The target is an archaeal tyrosine--tRNA ligase, or possibly one domain of it, the enzyme that attaches tyrosine to its tRNA. The site spans helices and neighbouring loops with a mix of charged and hydrophobic side chains.

Target sequence: MDVKVSSKMSKSKPHTSIFIHDDEHVIREKMRRAWCPESIDGNPVLEIARYIIFHEFKEFIVDRPAKYGGSITFASYKELEEAYASKRLHALDLKNAVALYLNKIVEPVREYFKNRKEIMEVLAKQQ

Starting antibody Fv: VH: EVQLQQFGAELVKPGASVKISCKASGYTLARYLMDWVKQSHGKSLEWIGDIESHNDFIVYNQKFKGKATLTVDKSSSTAYMELRSLTSEDTAIYYCAREDNGGLDHWGQGTSVTVSS VL: DIVMTQSPSSLSVSAGEKVTMSCKSSQSLRSELFIIDALAWYQQKPGQPPKLLISGASTRASGVPDRFTGSGSGTDFTLTISSVQAEDLAVYYCQNFADSPLTFGAGTKLELK

Predicted complex (target, then binder):
Amino acid sequence: MDVKVSSKMSKSKPHTSIFIHDDEHVIREKMRRAWCPESIDGNPVLEIARYIIFHEFKEFIVDRPAKYGGSITFASYKELEEAYASKRLHALDLKNAVALYLNKIVEPVREYFKNRKEIMEVLAKQQ
Amino acid sequence: EVQLQQFGAELVKPGASVKISCKASGYTLARYLMDWVKQSHGKSLEWIGDIESHNDFIVYNQKFKGKATLTVDKSSSTAYMELRSLTSEDTAIYYCAREDNGGLDHWGQGTSVTVSS
Amino acid sequence: DIVMTQSPSSLSVSAGEKVTMSCKSSQSLRSELFIIDALAWYQQKPGQPPKLLISGASTRASGVPDRFTGSGSGTDFTLTISSVQAEDLAVYYCQNFADSPLTFGAGTKLELK
């Protein structure tokens, strides 16, 4: 169960730490621990945006308080990469936006299995 | 230059509360997490929790839930920690520290809290 | 809670010698999502706050000399000082950054002979 959903969330990996039962609070906490350096190369948060978020969505919107530049919309990964590389986008804002979008992906799957809890309990008992 | 300014030493009575401040300068406080750490007797370091001020997202070490309350005053760039119902077990040095990329990269000098019997 | 175990509790070495100290976690600190081992190392001198040396198990913080090297993965981590200098006398702590609470080890005290 977790393996199938996890592989959709992380296509380059057979295992991930984001599970279908993680609620939004848990996803946000996990993303706060994210390694997100100033550099582009090897930045896992940018890789999630590139390979998962921009795969599922046409736009990526990063909300920020108005005093920090306000909301910004990226139409492509390249736009996001350029903004981050030039330090126009802070790592914390990026991580929070990525958490929001990961929750958007996971939420409908989470609700589907929540509504099927009875079936899942029966399947688990059968081994 | 990133600086976290903590003030003084606090001598307090058992059962009282204390509120410790940590003033940030050289960076925008709301753009980073602020962590609080306890160090007893110059020994063990214990993580108390962290706060993300611009969205009020706080994570506590369960051991300190109910003991510590974390807040931020963004207008003064100052983080606060309130410790309540003080006992001798709360006697320690309390640090604020900025969290970034899997580490606490800047630390205050610490506030020494002594709970007298 | 993830328990962090450091060894040895103290070391006494001559200036210029190589020093190695261990940090072991009760659970893996590997982040599958972020492809890193979430471990930090700190140096604390008497009367001072801790100072970050290493994050992500092996990434040196800004301004930290090349003689400090972090290595290891999963549950077993090592801090190495390739040629100990007088200013390296301190207590060294590791910290779990994988899961709350972000627990610390008890420290390894480094002394010069």
């Amino acid at each position: 169960m977790d393996v199938k959903v996890s592989s959709k969330m992380s296509k380059s990996k057979p295992h991930t730490s984001i599970f279908i039962h993680d609620d939004e609070h848990v996803i946000r906490e996990k993303m706060r621990r994210a390694w997100c350096p100033e550099s582009i190369d090897g930045n896992p948060v940018l890789e999630i945006a590139r390979y998962i978020i921009f795969h599922e969505f046409k736009e990526f919107i990063v909300d920020r308080p108005a005093k920090y530049g306000g909301s910004i919309t990226f139409a492509s990964y390249k736009e996001l990469e350029e903004a981050y590389a030039s330090k126009r986008l802070h790592a914390l804002d990026l991580k929070n936006a990525v958490a929001l979008y990961l929750n958007k992906i996971v939420e409908p799957v989470r609700e589907y299995f929540k509504n099927r809890k009875e079936i899942m309990e029966v399947l688990a008992k059968q081994q | 230059e990133v600086q976290l300014q903590q003030f003084g030493a606090e001598l307090v009575k058992p059962g009282a509360s204390v509120k410790i401040s940590c003033k940030a300068s050289g960076y925008t406080l709301a753009r980073y997490l602020m962590d609080w750490v306890k160090q007893s007797h110059g020994k063990s370091l214990e993580w108390i929790g962290d706060i993300e001020s611009h969205n009020d997202f706080i994570v506590y070490n369960q051991k300190f839930k109910g003991k510590a309350t974390l807040t931020v005053d963004k207008s003064s760039s100052t983080a606060y920690m309130e410790l309540r119902s003080l006992t001798s077990e709360d006697t320690a040095i309390y640090y604020c520290a900025r969290e970034d990329n899997g580490g606490l990269d800047h630390w205050g000098q610490g506030t020494s809290v002594t709970v007298s019997s | 809670d993830i328990v962090m175990t450091q060894s040895p509790s103290s070391l006494s070495v001559s200036a210029g010698e190589k020093v190695t100290m261990s940090c072991k976690s009760s659970q893996s600190l590997r982040s599958e999502l972020f492809i890193i081992d979430a471990l930090a190392w700190y140096q604390q001198k008497p009367g001072q706050p801790p100072k970050l040396l290493i994050s992500g198990a092996s990434t040196r913080a800004s301004g930290v000399p090349d003689r400090f090297t972090g290595s290891g993965s999963g549950t077993d981590f090592t801090l190495t000082i390739s040629s100990v200098q007088a200013e390296d006398l301190a207590v060294y702590y590791c910290q779990n950054f994988a899961d709350s609470p972000l627990t610390f080890g008890a420290g390894t005290k480094l002394e010069l002979k």

H: and L: mark the binder's heavy and light chains, each numbered sequentially, and unprefixed residues are the target's. All complexes here are modelled, and the binding outcomes are predicted from them rather than measured.

The first candidate combines H:Glu52Leu, H:Phe57Ile and L:Ser100Ala, and is predicted to be tolerated, leaving the running best unchanged. In CDR-H2, position 52 loses its salt bridge with Arg32 and hydrogen bond to Asn96. H:Phe57 lies against His25, Arg28, Glu29 and Arg32, whereas isoleucine reaches only Arg32. In CDR-L3, alanine drops the hydrogen bond to Glu29. These contacts seem dispensable here.

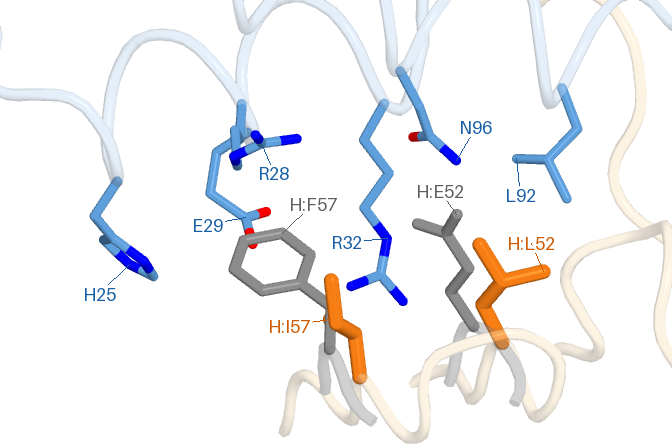
H:Phe57Ile and H:Glu52Leu near Glu29, Arg32 and Asn96, with old side chains gray, new ones orange and target residues blue. Throughout, dashed lines are the polar contacts of just the one model drawn; only those that persist from model to model count as bonds in the text.

With H:Glu52Arg, H:Phe57Lys and H:Ile58Glu, the design comes out behind in the prediction. H:Arg52 puts positive charge beside Arg32, where glutamate paired with it, and H:Lys57 only grazes that arginine. H:Glu58 finds no partner. Repulsion is a plausible cause, although H:Asp56 picks up a salt bridge with Arg32.

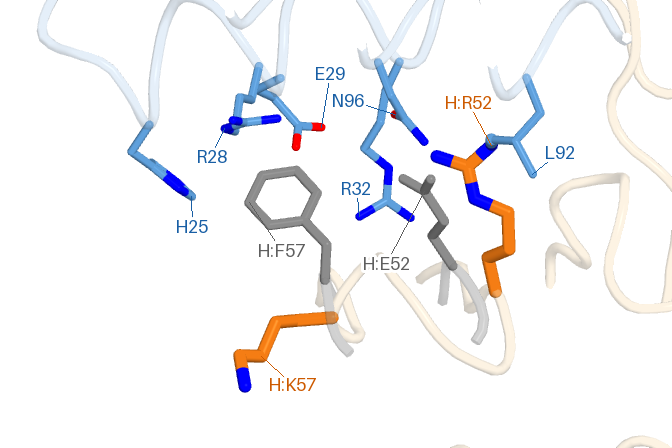
H:Glu52Arg and H:Phe57Lys with Arg28, Glu29, Arg32 and Leu92.

H:Leu33Phe, L:Ser100Gly and L:Leu102Asn are together predicted to impair binding. The original leucines, in CDR-H1 and CDR-L3, rest against Arg32 and Arg33 respectively. Phenylalanine hardly meets Arg32, asparagine leaves Arg33, and glycine cannot supply the serine's hydrogen bond. Arginine has a greasy stem, and losing the packing around these side chains may be the cost.

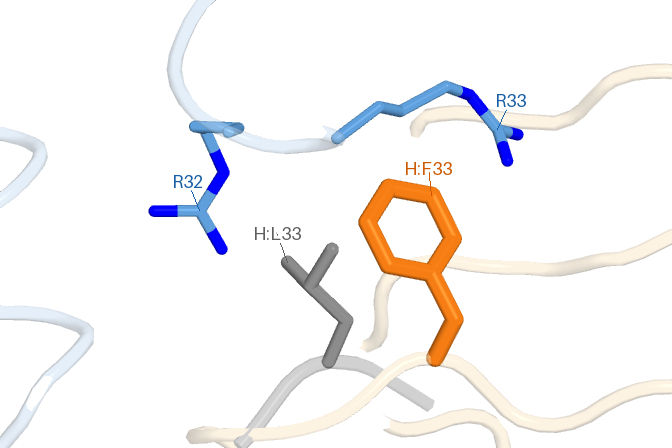
H:Leu33Phe beside Arg32 and Arg33.

For H:Asp50Ser, H:Asn101His, L:Ile36Val and L:Leu102Lys, the predicted effect is strongly negative. The complex cannot be modelled reliably, so only the old contacts offer clues. H:Asp50 forms salt bridges with Arg32 and Arg33, H:Asn101 in CDR-H3 hydrogen-bonds to the Cys36 backbone, and L:Ile36 touches Trp35. Removing an acid while adding lysine near Arg33 probably disturbs the charge balance.

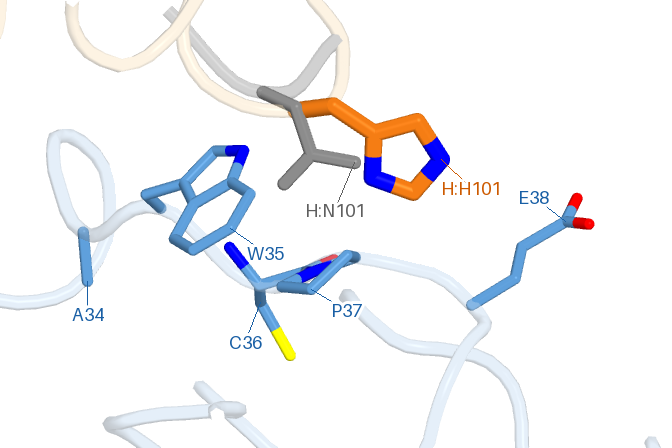
H:Asn101His with Trp35, Cys36 and Pro37.

A candidate carrying H:Phe57Ala, H:Asn101Ile and L:Gly56Glu is predicted to bind much worse, with no dependable placement on the target. Alanine removes the ring lying along the Arg32 helix, isoleucine's side chain cannot hydrogen-bond to Cys36, and glutamate adds bulk and charge where glycine skims Trp35. Any of these could be responsible.

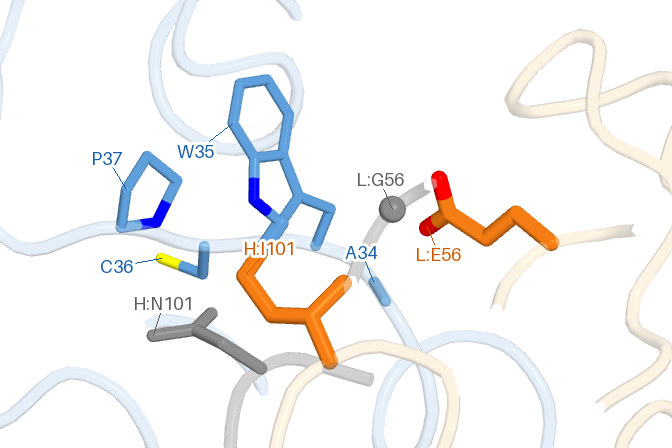
H:Asn101Ile and L:Gly56Glu near Trp35 and Cys36.

H:Arg31His, L:Ser31Asp and L:Ala98Tyr come out ahead in the prediction, and this becomes the running best. Histidine stays against His90 but gives up arginine's packing on Tyr68 and salt bridge with Asp93. L:Asp31, like the serine, makes no lasting contact, and L:Tyr98 newly brushes Arg33. Elsewhere, H:Leu33 gains Leu92 and H:Val59 gains Arg32, while H:Glu52 loses its salt bridge. The contacts do not clearly explain the gain.

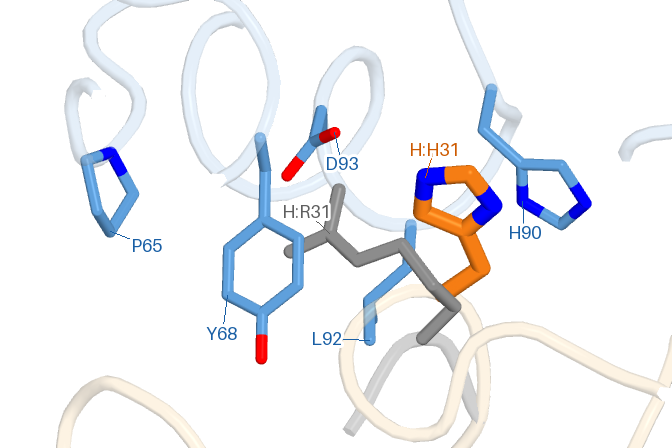
H:Arg31His with Tyr68, His90 and Asp93.

On that background, H:Leu33Met, H:Phe57Tyr and H:Glu99Asp are predicted to be damaging. Methionine keeps the contacts with Arg32 and Leu92, and tyrosine adds hydrogen bonds to His25 and Glu29, though the backbone bond to Arg32 goes. In CDR-H3, the salt bridge from position 99 to Arg33 disappears. Aspartate is probably too short to reach, and the new hydrogen bonds do not make up the overall loss.

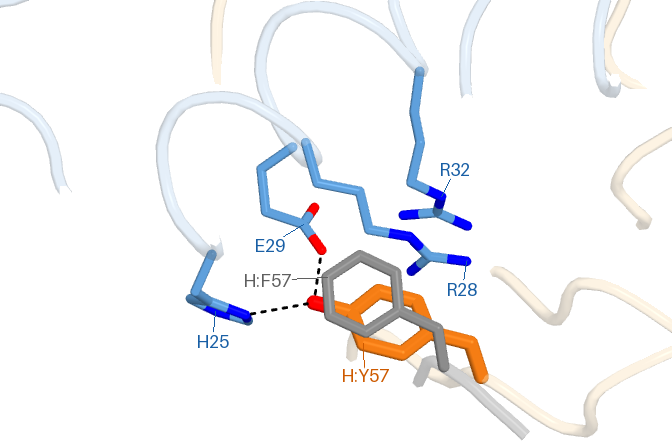
H:Phe57Tyr against His25, Arg28, Glu29 and Arg32.

The set H:Thr28Ile, H:Glu52Asp, H:Gly103Ala and L:Ser100Asp is predicted to improve binding and is carried forward. L:Ser100 has no stable contact by now, whereas aspartate pairs with both Arg32 and Arg33, despite sitting near the like-charged Glu29. H:Asp52 leaves Leu92 but keeps the Asn96 hydrogen bond, H:Ile28 still meets Tyr68, and H:Ala103 stays off the target. Hydrogen bonds also appear from H:His54 to Asp63 and H:Asn101 to Lys95. The new salt bridges are an appealing explanation, but their contribution is not isolated.

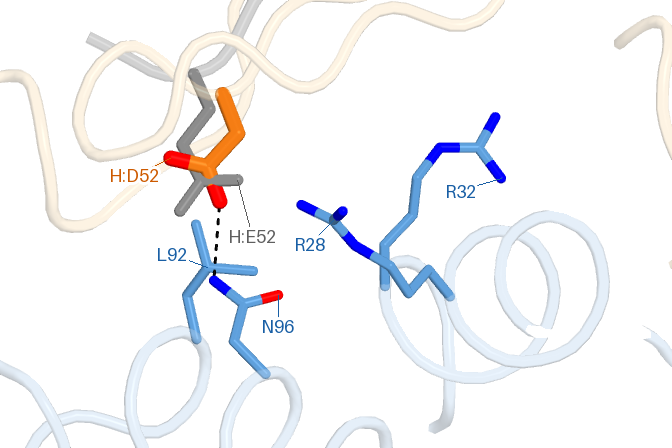
H:Glu52Asp with Arg32, Leu92 and Asn96.

Introducing H:Asp52Asn, L:Ile36Val and L:Asp100Lys puts the design far behind in the prediction, without a trustworthy bound structure. Position 52, the partner of Asn96, loses its charge, and position 36 shrinks beside Trp35. The likeliest problem is lysine replacing the acid that pairs with Arg32 and Arg33, which could turn attraction into repulsion.

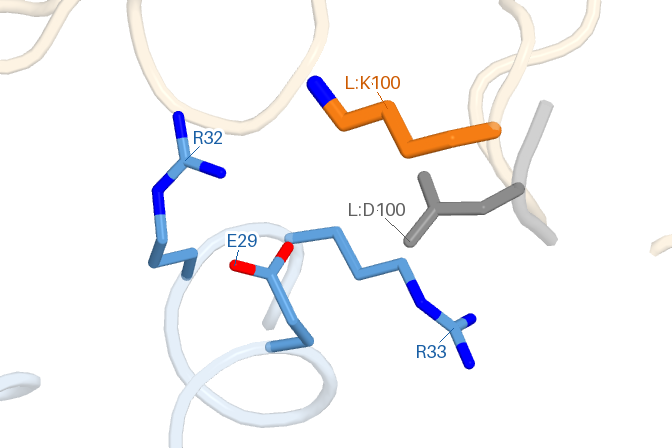
L:Asp100Lys near Glu29, Arg32 and Arg33.

L:Leu33Val, L:Ile36Val and L:Asp99Leu have a large negative predicted effect. In CDR-L1, position 33 moves from grazing Pro44 to packing against Phe19, and L:Val36 retains Trp35. Neither side chain at position 99 holds a target contact, yet neighbouring L:Asp100 loses its salt bridge with Arg32. An indirect effect on CDR-L3 is possible.

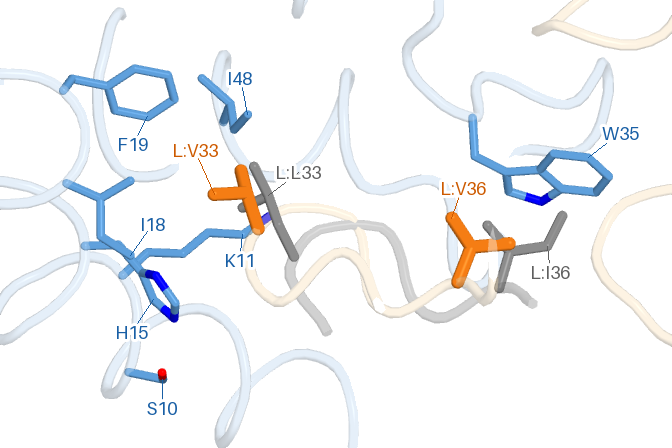
L:Leu33Val and L:Ile36Val with Ile18, Phe19 and Trp35.

Combining L:Leu33Val and L:Ile36Val with L:Thr59Ile is predicted to be advantageous, giving a new running best. L:Val33 now rests on Ile18, and L:Val36 again keeps Trp35. In CDR-L2, isoleucine reaches Trp35 where threonine had no persistent contact, a sensible match for a large aromatic ring. Because the previous candidate shares both valines, the difference lies in adding L:Ile59, keeping L:Asp99, or both.

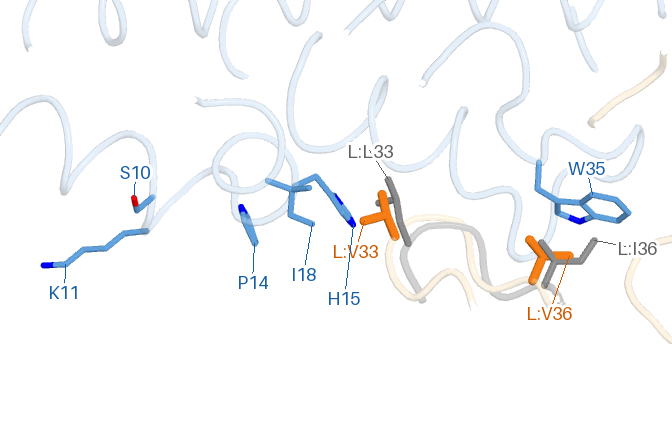
L:Leu33Val and L:Ile36Val with His15, Ile18 and Trp35.

H:Asn101Tyr, L:Phe34Tyr and the framework substitution L:Ser55Arg are predicted to impair binding severely. H:Tyr101 preserves the Trp35 and Cys36 contacts, including the backbone hydrogen bond, but loses the bond to Lys95. L:Phe34 nestles among Met31, Ala34, Pro44, Val45 and Ile48, whereas tyrosine meets only Trp35 and Pro44, suggesting that its hydroxyl suits this hydrophobic pocket poorly. L:Arg55 loses serine's light touch on Trp35, and L:Ile59 also comes off that ring.

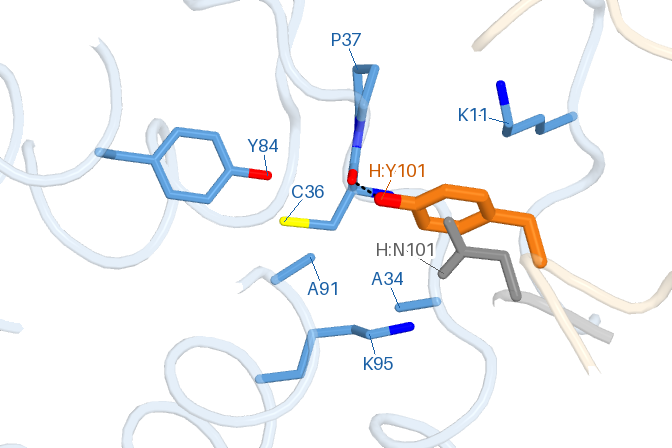
H:Asn101Tyr near Cys36, Pro37 and Lys95.

With H:Ile28Pro, H:Asp50Trp and L:Ile59Val, the candidate is predicted to bind far worse, and its position on the target is uncertain. Tryptophan replaces the small acid serving Arg32 and Arg33 with a bulky neutral ring, probably the most disruptive change. Proline could also alter CDR-H1 at Tyr68, and valine has less reach toward Trp35.

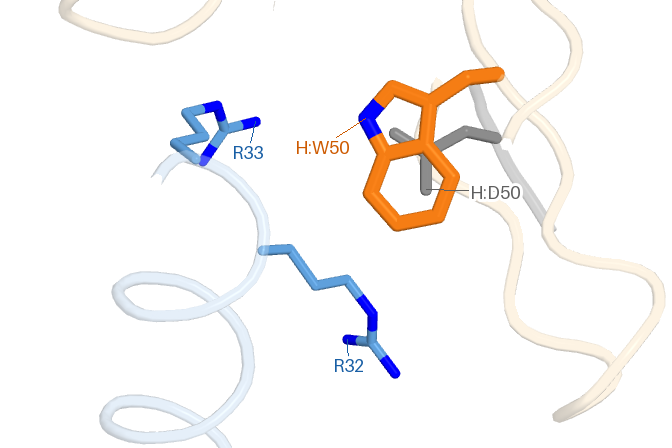
H:Asp50Trp beside Arg32 and Arg33.

The prediction places H:Leu33Tyr, L:Phe34Tyr, L:Phe97Pro and L:Asp100Ser far behind, and no convincing complex emerges. These substitutions enlarge the side chain against Arg32 and Leu92, add a hydroxyl at the hydrophobic pocket, remove a ring that contacts Trp35, and take an acid away from the arginines. The damage cannot be assigned to any one of them.

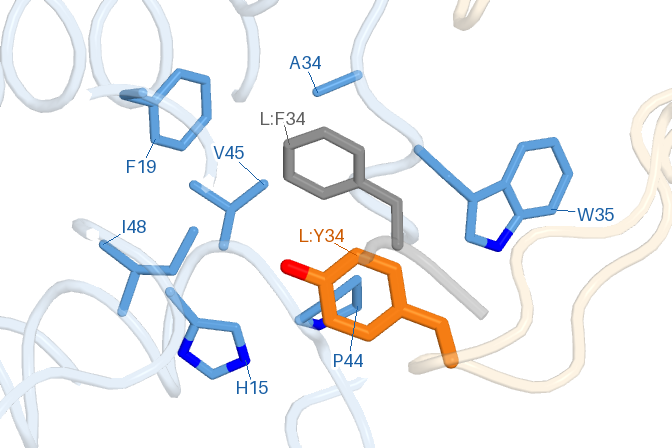
L:Phe34Tyr, laid onto the earlier design's pose, with Pro44, Val45 and Ile48.

H:Asp50Glu, H:Asn55Tyr, L:Val36Tyr and L:Leu102Tyr are predicted to be highly damaging, again without a reliable binding arrangement. Glutamate preserves the charge facing Arg32 and Arg33 but lengthens the side chain. The tyrosines replace smaller residues that skim Arg28 and Asn96, contact Trp35, and rest on Arg33, respectively. Crowding is a reasonable guess.

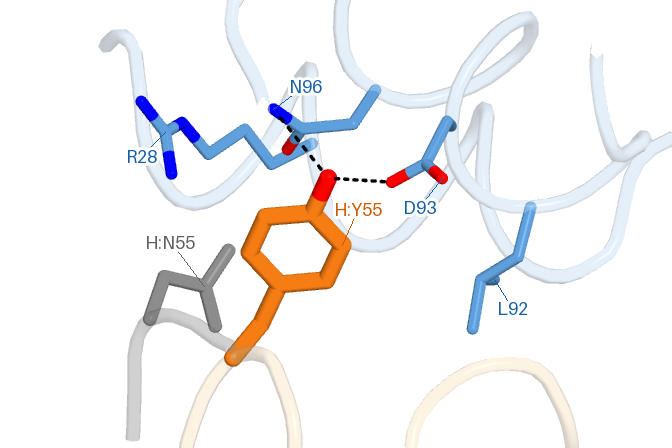
H:Asn55Tyr near Arg28, Leu92 and Asn96.

The best design overall is the one completed by L:Leu33Val, L:Ile36Val and L:Thr59Ile. It also carries H:Thr28Ile, H:Arg31His, H:Glu52Asp, H:Gly103Ala, L:Ser31Asp, L:Ala98Tyr and L:Ser100Asp. It is predicted to bind far better than the start, with a confidently modelled interface.

Final sequence: VH: EVQLQQFGAELVKPGASVKISCKASGYILAHYLMDWVKQSHGKSLEWIGDIDSHNDFIVYNQKFKGKATLTVDKSSSTAYMELRSLTSEDTAIYYCAREDNGALDHWGQGTSVTVSS VL: DIVMTQSPSSLSVSAGEKVTMSCKSSQSLRDEVFIVDALAWYQQKPGQPPKLLISGASIRASGVPDRFTGSGSGTDFTLTISSVQAEDLAVYYCQNFYDDPLTFGAGTKLELK

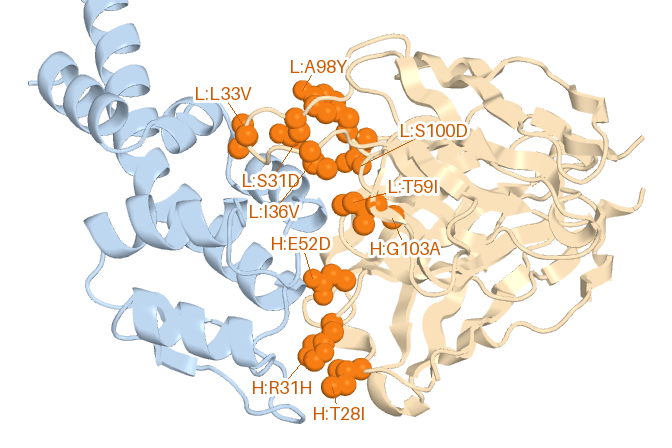
The final complex, with the target pale blue, the binder pale orange and side chains that differ from the start as orange spheres.

Since substitutions always come in groups, the lessons for individual positions are inferences. Above all, the predictions favor acids around Arg32 and Arg33: aspartate at H:50 and L:100, and the longer glutamate at H:99. Leucines at H:33 and L:102 supply packing alongside them, as does H:Phe57, although isoleucine there is tolerated in one combination.

The hydrophobic part of the site appears to want L:Phe34 in the pocket by Met31, Val45 and Ile48, L:Val33 on Ile18, and L:Val36, L:Ile59 and L:Phe97 around Trp35. The favored polar partners are H:Asn101 for Cys36 and Lys95, H:Asp52 for Asn96, H:His54 for Asp63, and H:His31 and H:Tyr32 for His90, with H:Ile28 packing on Tyr68 nearby.

The predictions argue against positive charge facing the arginines, tyrosine at L:34, and replacing H:Asp50 or H:Asn101. They also favor leaving L:Asp99 alone, even though it makes no lasting contact with the target.